The site on this target, a bacterial Mrr-like N-terminal domain-containing restriction system protein, is largely helical and mixes nonpolar side chains with acidic and basic ones. A binder must cover the nonpolar surface without burying charges that have no partner. No experimental measurements enter this work, so all structures and binding effects are computational predictions.

Target sequence: MNESNPGNVLSGFEILLEELEAEIEICTRSGARAVENRDFGKAEAAIARAKMVTEFRDKVADLRKQWDAIGGADYDQDEEAKVERQNLGRLRRGLRTSETDFYLPILKALDELGGSAKMQSVLSKVHKAMKPVLKDVDYEPLSSNPDMPRWRNTAQWARNTMRQEGLLKDDSPHGTWEISDAGRLRLAQGKRP

Starting design, a 63-residue minibinder: MKSKEELDKLLDELIKDLEEEIEEQKKGGEDFDFNYAAKQMGFKSFEEFLQYILDKLKEFRNS

Co-folded model of the target and the binder:
């Protein structure tokens, strides 16, 4: 049995929301193409689906907002205590590479990419940097998502925690990760969290 | 283009993650700060907050 990991829930919210946004974009493009081809039945179906997915996405986003309120209340104001509590909660995950091991690689990747980058680009650089320390268990797929290796989920968890801690910006567009001034300071110190 | 079934699968995966977290909370693995935050939002515990979120997601799933 796995130990408590609220980050799996947060990662699940983030993955679901990103997939819903991608679906809205696909439906919107399909509708526009259908209008161009004067296939108005297809256009109406695409618009109806885009509206349905948007309504669902908005409901999930509202629940995510309530989730964020739980994780962000008084916690934000003491970064050292928050990092220590996060580390203690993760020491019992067995052999997996810890969330905090991803902090500096994420910051370094973002700095190299100009301070703002798509999640895919950040994760590619992070993977390359961490390959010598990632273990076989870090590559095992999530039971709920066979295309998601465990390390990638942990890195997304780390991003969320870093956003709550102020090391990453908390107002970035979906799918974009951005380093904050505090994150640049942490990177300049060169210390692992 | 994702079907309703594909989107429901993603929702079911989130529901499963919540159910697993609720089971871990019952074993006494509660994080102090999460329990404190949940109480500030009007819940009795982090477990009760998780159950509230789960119930809402199941309502979406069944609507």
């Amino acid at each position: 049995m796995n130990e408590s990991n609220p980050g799996n829930v947060l990662s699940g919210f983030e993955i679901l929301l990103e997939e819903l946004e991608a679906e809205i974009e696909i439906c919107t493009r399909s509708g526009a193409r259908a209008v161009e081809n004067r296939d108005f039945g297809k256009a109406e179906a695409a618009i109806a689906r885009a509206k349905m997915v948007t309504e669902f996405r908005d409901k999930v986003a509202d629940l995510r907002k309530q989730w964020d309120a739980i994780g962000g209340a008084d916690y934000d104001q003491d970064e050292e205590a928050k990092v220590e509590r996060q580390n203690l909660g993760r020491l019992r995950r067995g052999l997996r590479t810890s969330e905090t091991d991803f902090y500096l690689p994420i910051l370094k990747a973002l700095d190299e990419l100009g301070g703002s980058a798509k999640m895919q680009s950040v994760l590619s650089k992070v993977h390359k940097a961490m390959k010598p320390v990632l273990k076989d268990v870090d590559y095992e797929p999530l039971s709920s998502n066979p295309d998601m290796p465990r390390w990638r989920n942990t890195a997304q968890w780390a991003r969320n925690t870093m956003r709550q801690e102020g090391l990453l910006k908390d107002d970035s567009p979906h799918g974009t990760w951005e380093i904050s001034d505090a994150g640049r300071l942490r990177l300049a110190q060169g210390k692992r969290p | 283009m994702k079907s309703k079934e594909e989107l429901d699968k993603l929702l079911d995966e989130l529901i499963k993650d919540l159910e697993e977290e609720i089971e871990e909370q019952k074993k006494g693995g509660e994080d102090f700060d999460f329990n404190y935050a949940a109480k500030q939002m009007g819940f009795k515990s982090f477990e009760e907050f998780l159950q509230y979120i789960l119930d809402k997601l199941k309502e979406f799933r069944n609507s």

The first mutant carries A37F, in helix 2 of the binder. The starting design cannot be placed reliably on the target, so Ala37 has no known partners. The replacement is predicted to impair binding. The mutant's position is equally uncertain, leaving no contacts to explain the loss.

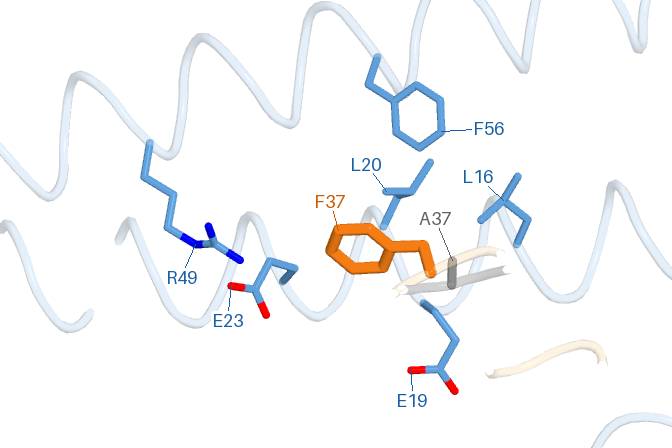
A37F, old binder laid onto the new pose, with the old side chain gray, the new one orange and target residues, including Leu16, Leu20 and Phe56, blue. Throughout, dashed lines are the polar contacts of just the one model drawn; only those that persist from model to model count as bonds in the text.

E20D/F32P alters helices 1 and 2 of the starting design, again at positions without known partners. The modelled interaction gets stronger, and this becomes the best design so far. Neither new residue touches the target consistently. Proline may help define the start of helix 2, but its effect cannot be separated from that of Asp20.

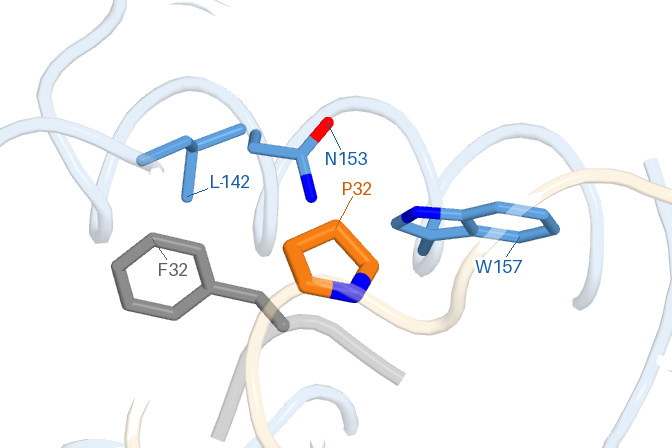
F32P near target Leu142, Asn153 and Trp157, old binder laid onto the new pose.

L7D replaces a helix 1 leucine that rests against target Leu20. It is predicted to be strongly deleterious, and the binder loses its defined position. A carboxylate is probably costly to bury against leucine, particularly with target Glu19 and Glu23 nearby.

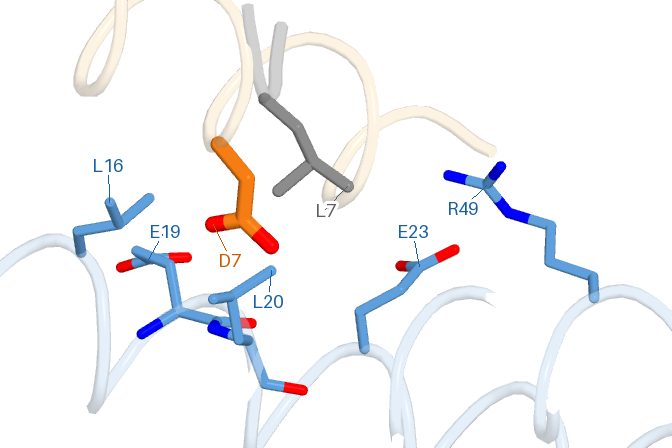
L7D near target Glu19, Leu20 and Glu23, mutant laid onto the earlier pose.

In L14F/L18Y/L50Y, three leucines become aromatic. Leu14 covers target Val9, Gly12 and Phe13, Leu18 meets target Val9 and Trp67, and Leu50 also touches that tryptophan. The modelled interaction gets much weaker. No reliable pose remains, suggesting that at least one ring is too large for this patch.

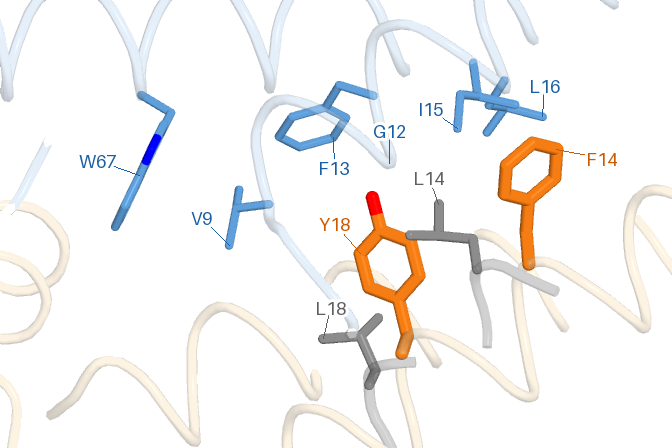
L14F and L18Y with target Val9, Gly12, Phe13 and Trp67.

L10K/F34L changes a leucine lying on target Leu16 and Glu19 and a phenylalanine that grazes target Ile70. The pair is computed to be unfavorable. Lysine could in principle pair with the target glutamate, but the docking becomes uncertain and the cause is unresolved.

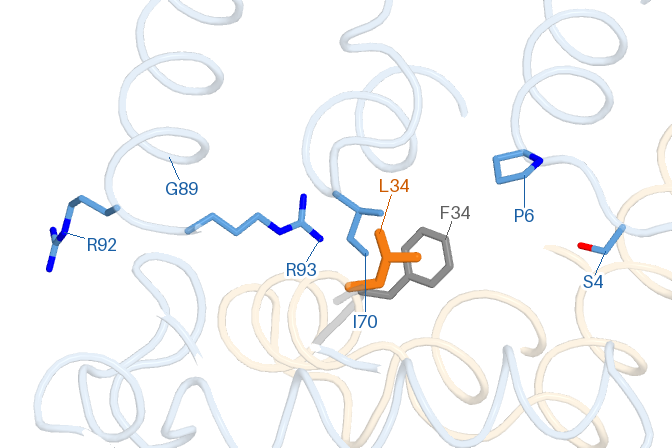
F34L with target Pro6, Ile70 and Arg93.

Before the replacements D17T/A38Y, Asp17 sits against target Asn8 and Val9, and Ala38 just reaches target Ile70. This mutant is predicted to impair binding severely and cannot be placed with confidence. Threonine's branching may strain helix 1, or tyrosine may crowd the interface.

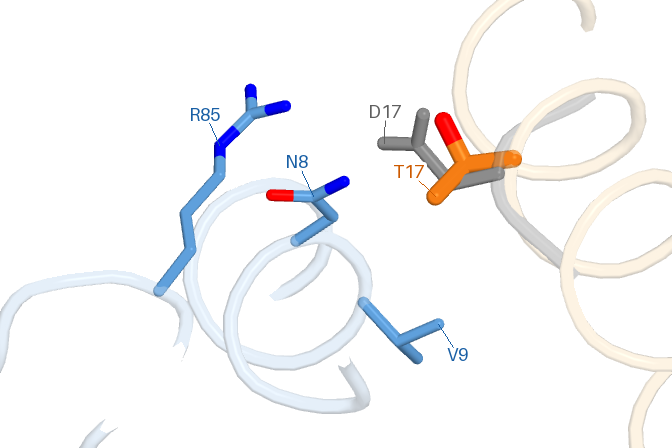
D17T near target Asn8, Val9 and Arg85, mutant laid onto the earlier pose.

D31S/D33W removes two aspartates: Asp31, with no persistent partner, and Asp33, which forms salt bridges with target Arg96 and Arg150. The change is predicted to be neutral and is not kept. Ser31 stays free, while Trp33 brushes target Ile70, Gly71, Ala73 and Tyr75. In the shifted pose, binder Glu21 and Glu24 gain contact with target Ser4 and Glu3, perhaps offsetting the lost ion pairs.

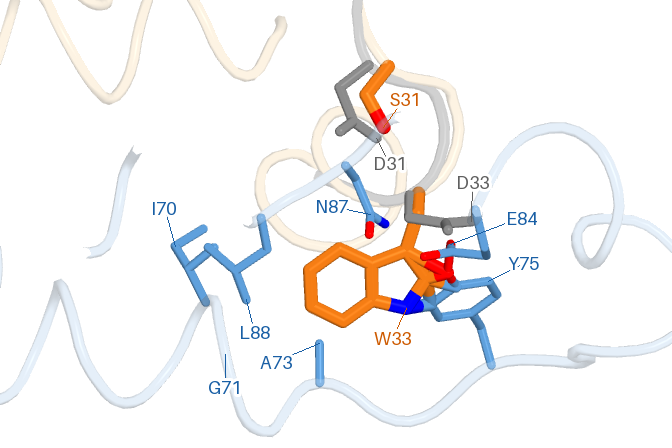
D31S and D33W near target Ile70, Ala73 and Tyr75, old binder laid onto the new pose.

In E21M/Q25T/F46S, the original Glu21 hydrogen-bonds to target Ser4 and touches Pro6, Gln25 has no regular partner, and Phe46 skims target Ile70. Predicted binding is essentially unchanged, so the best design so far stands. Met21 spreads over target Asn5, Pro6, Val9 and Trp67, while Thr25 and Ser46 make no lasting contact. The pose moves and binder Asp17 leaves target Asn8 and Val9, so gains and losses may cancel.

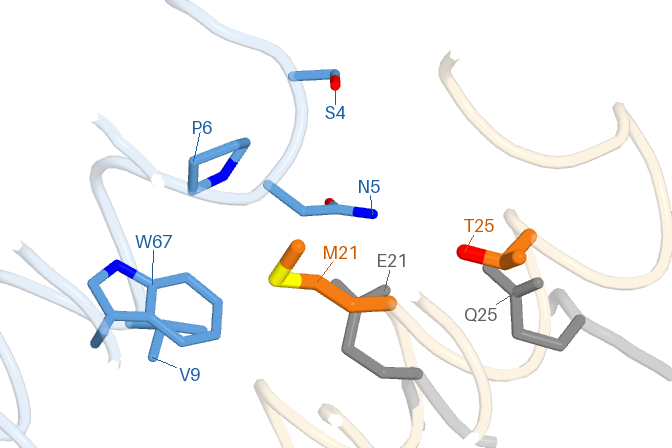
E21M and Q25T with target Asn5, Pro6, Val9 and Trp67.

E21I/M41Y/F46S revisits Glu21 and Phe46 and also replaces Met41, which lies across target Gln66, Ala69 and Ile70. The combination is computed to be highly unfavorable, with no dependable pose. Since Ser46 was tolerated in the preceding mutant, branched Ile21 or bulky Tyr41 is the likelier cause.

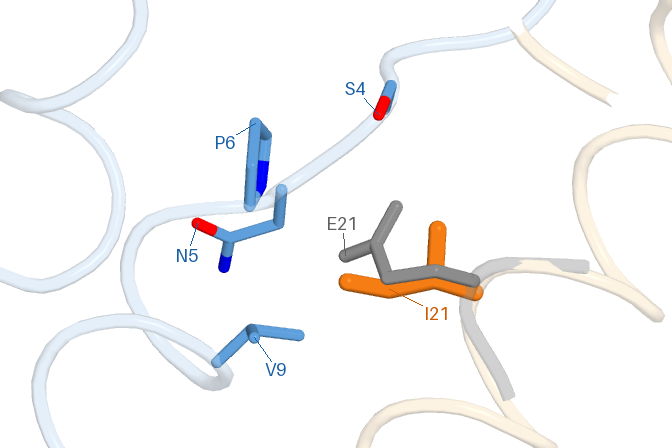
E21I near target Ser4, Pro6 and Val9, mutant laid onto the earlier pose.

K2E/M41I changes the same methionine along with Lys2, which forms a salt bridge with target Glu19 and backbone hydrogen bonds involving target Glu23 and Arg49. The modelled interaction weakens, and the placement becomes unreliable. Charge reversal beside the target's glutamates is a plausible cause, although Ile41 may contribute.

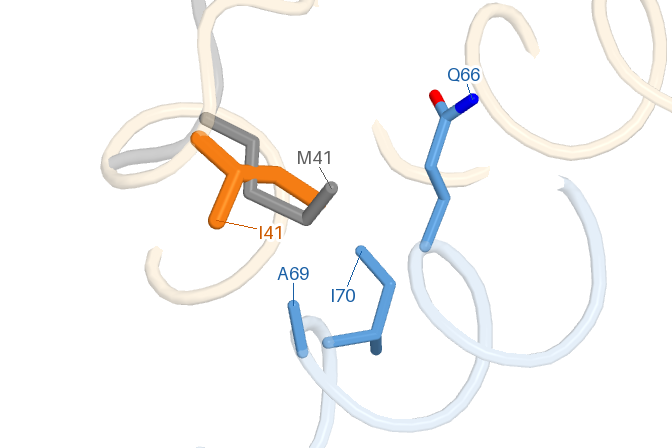
M41I near target Gln66, Ala69 and Ile70, mutant laid onto the earlier pose.

M41Q acts alone on the methionine covering target Gln66, Ala69 and Ile70. It is predicted to improve binding greatly and gives the new best design so far. Gln41 touches only Ile70. As the binder shifts, its Asp17 pairs with target Arg93, its Phe34 reaches target Gly71 and its Phe43 meets target Ile70. A flexible polar side chain at this edge may allow a better overall seating.

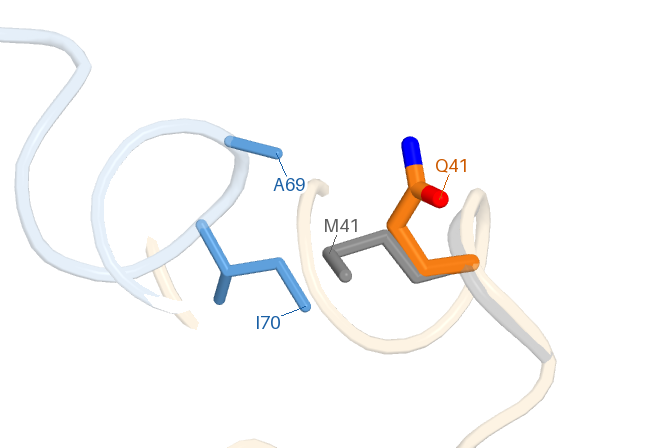
M41Q near target Ala69 and Ile70, old binder laid onto the new pose.

F46Y adds a hydroxyl to a helix 3 ring that now contacts target Ile70 and Gly71. The replacement is predicted to be deleterious. Tyr46 keeps only Ile70, and although binder Met1 reaches target Cys27, the Asp17 salt bridge to target Arg93 breaks. The hydroxyl may push the binder out of its previous seating.

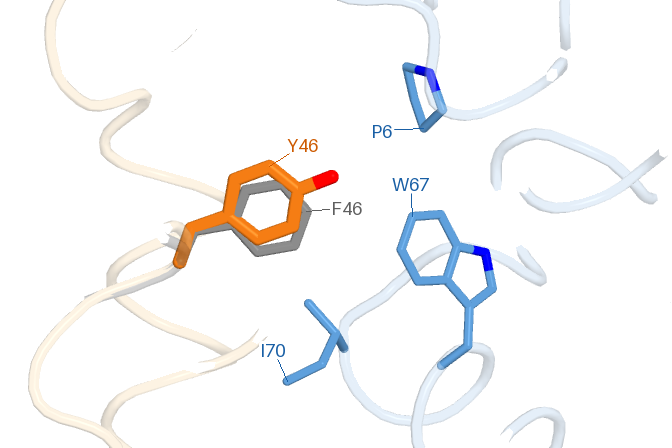
F46Y near target Pro6, Trp67 and Ile70, old binder laid onto the new pose.

K2R conserves the charge of the lysine that engages target Glu19, Glu23 and Arg49. Binding is predicted to be sharply impaired. Arg2 retains the salt bridge and backbone hydrogen bonds, so local contacts do not explain this. The cost may lie in the altered pose, where binder Ala38 gains target Ile70 but Asp17 and Tyr52 lose target Arg93 and Gln66, respectively.

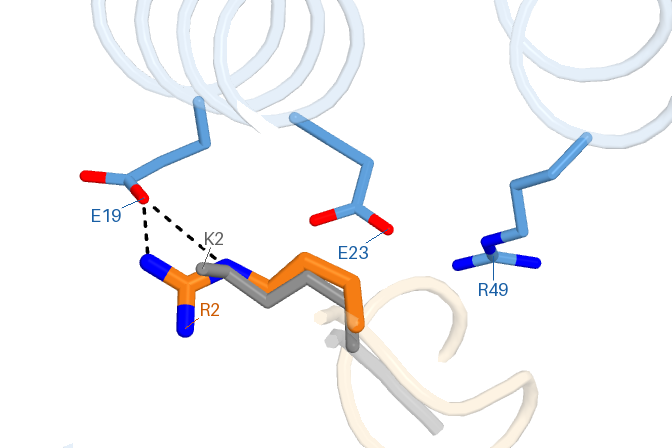
K2R near target Glu19, Glu23 and Arg49, old binder laid onto the new pose.

K56R replaces a helix 3 lysine that leans on target Leu63. The modelled interaction becomes far weaker. Arg56 still touches Leu63, but binder Leu10, Asp17 and Glu21 lose their respective contacts with target Leu16, Arg93 and Ser4. The larger charged group may displace the binder enough to loosen helix 1.

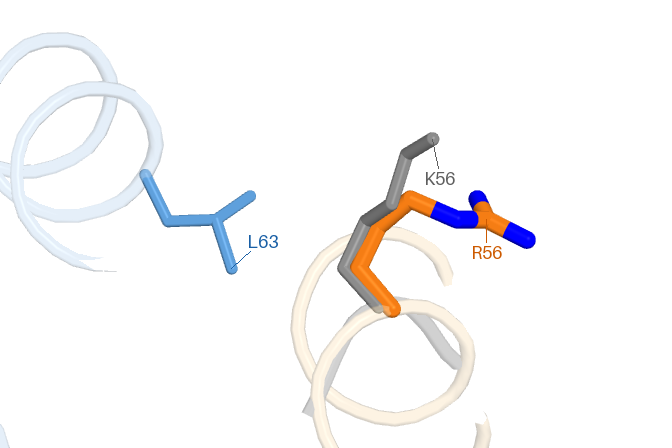
K56R near target Leu63, old binder laid onto the new pose.

F34L/F43Y/K56V changes that lysine together with Phe34, which touches target Pro6 and Gly71, and Phe43, which touches target Ile70. The set is predicted to be beneficial, and all three replacements are carried forward. Leu34 contacts target Ile70, Tyr43 hydrogen-bonds to target Gln66, and Val56 nestles against target Phe56, Lys59 and Leu63. Binder Lys2 loses its polar links, while Ser3 bonds to target Glu23 and Leu10 and Leu11 gain target Ile15 and Leu16. Compact, nonpolar valine plausibly suits its patch, but no replacement can be credited alone.

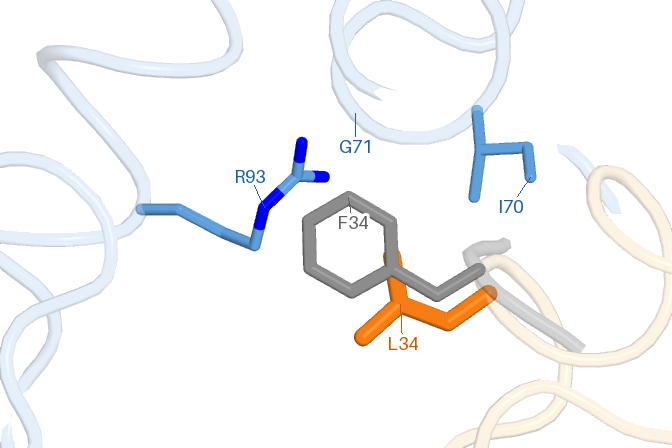
F34L near target Ile70, Gly71 and Arg93, old binder laid onto the new pose.

L10E puts an acid in place of the leucine now touching target Ile15, Leu16 and Glu19. It is computed to be favorable and joins the best design so far. Glu10 keeps Ile15 and Glu19. With the pose adjusted, binder Leu7 gains target Glu23, while Leu11 and Asp33 lose target Phe56 and Arg150. These contacts do not explain the gain, especially with two glutamates side by side.

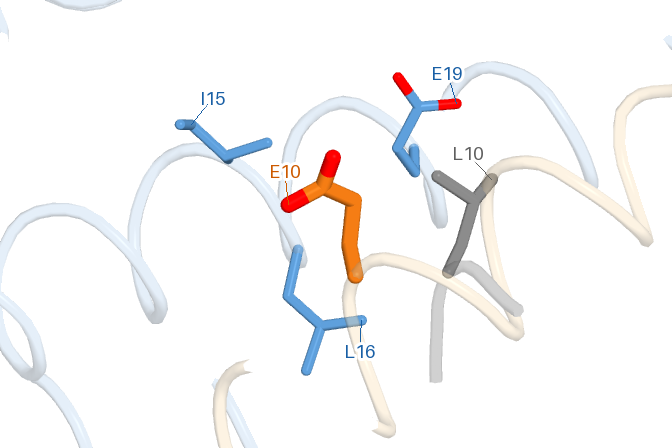
L10E with target Ile15, Leu16 and Glu19.

In L18Q/L34A/Q41E, Leu18 starts on target Val9, Leu34 now on target Trp157 and Asn160, and Gln41 on target Ile70. The modelled interaction gets weaker. Glu41 keeps Ile70 and adds a salt bridge to target Arg150 and a backbone hydrogen bond with Ser144, and binder Lys39 reaches target Trp157. However, Gln18 and Ala34 make only glancing contacts, so lost nonpolar packing probably outweighs these additions.

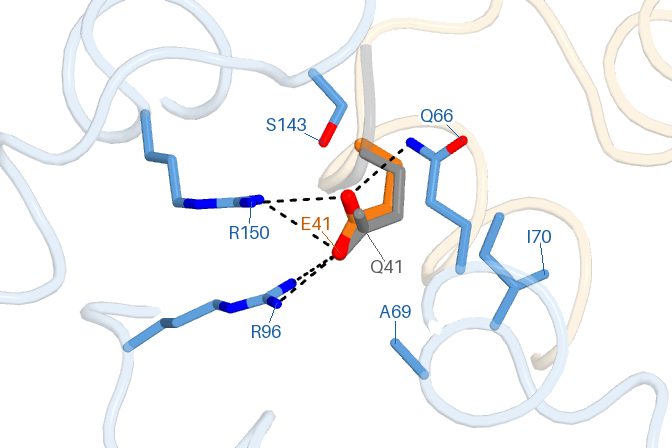
Q41E near target Ile70, Arg96 and Arg150, old binder laid onto the new pose.

L7I/D17P/F60L replaces Leu7, which lies on target Glu19, Leu20 and Glu23; Asp17, which grazes target Asn8 and Val9; and Phe60, which covers target Met52, Val53 and Phe56. The mutant is predicted to be severely deleterious and has no well-defined pose. Proline within helix 1 probably disrupts its backbone, although the other two replacements may also cost packing.

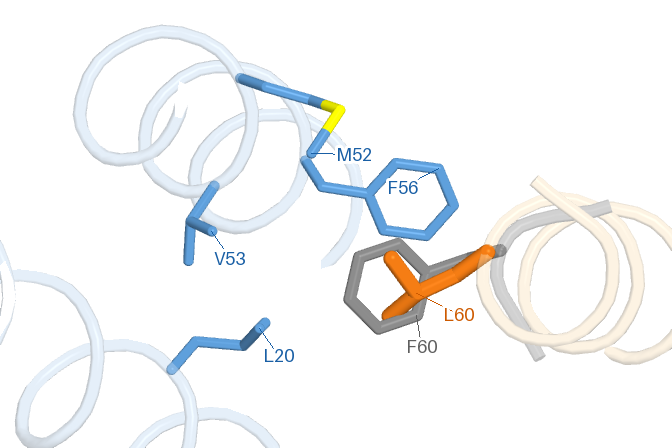
F60L with target Leu20, Met52, Val53 and Phe56.

The best design overall carries L10E/E20D/F32P/F34L/M41Q/F43Y/K56V. It is predicted to bind far better than the starting design, with a confidently modelled interface.

Final sequence: MKSKEELDKELDELIKDLEDEIEEQKKGGEDPDLNYAAKQQGYKSFEEFLQYILDVLKEFRNS

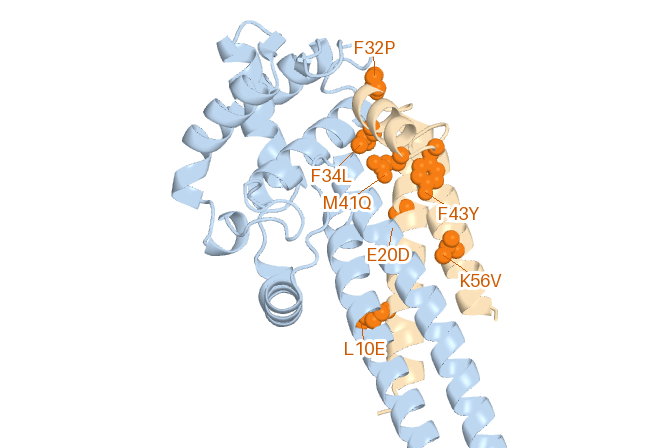
The final complex, with the target pale blue, the binder pale orange and side chains that differ from the start as orange spheres.

The predictions favor a nonpolar core laid along two binder helices. In helix 1, leucines at 7, 11, 14 and 18 cover target Leu20, Leu16, Phe13 and Val9. In helix 3, Phe46, Phe49, Leu50 and Ile53 gather around target Trp67, while compact Val56, Leu57 and aromatic Phe60 meet target Phe56. Between them, binder Leu34 lies on target Trp157, and Ala37 touches target Ile70.

At the rim, the predictions favor glutamine at binder position 41 and glutamate at 10, each supported by a single replacement. Binder Ser3, Gln25 and Tyr43 hydrogen-bond to target Glu23, Gln164 and Gln66, respectively. Binder Asp31 and Asp33 pair with target Arg159 on either side of Pro32, although an earlier pose tolerated losing both acids.

The predictions argue against aspartate at binder position 7, arginine at 2 or 56, tyrosine at 46 and, in the starting design, phenylalanine at 37. Combined mutants also caution against enlarging the core leucines, trading them for small or polar residues, and placing proline inside helix 1. Neither a conserved charge nor an added salt bridge ensures stronger predicted binding, since a replacement can move the whole binder.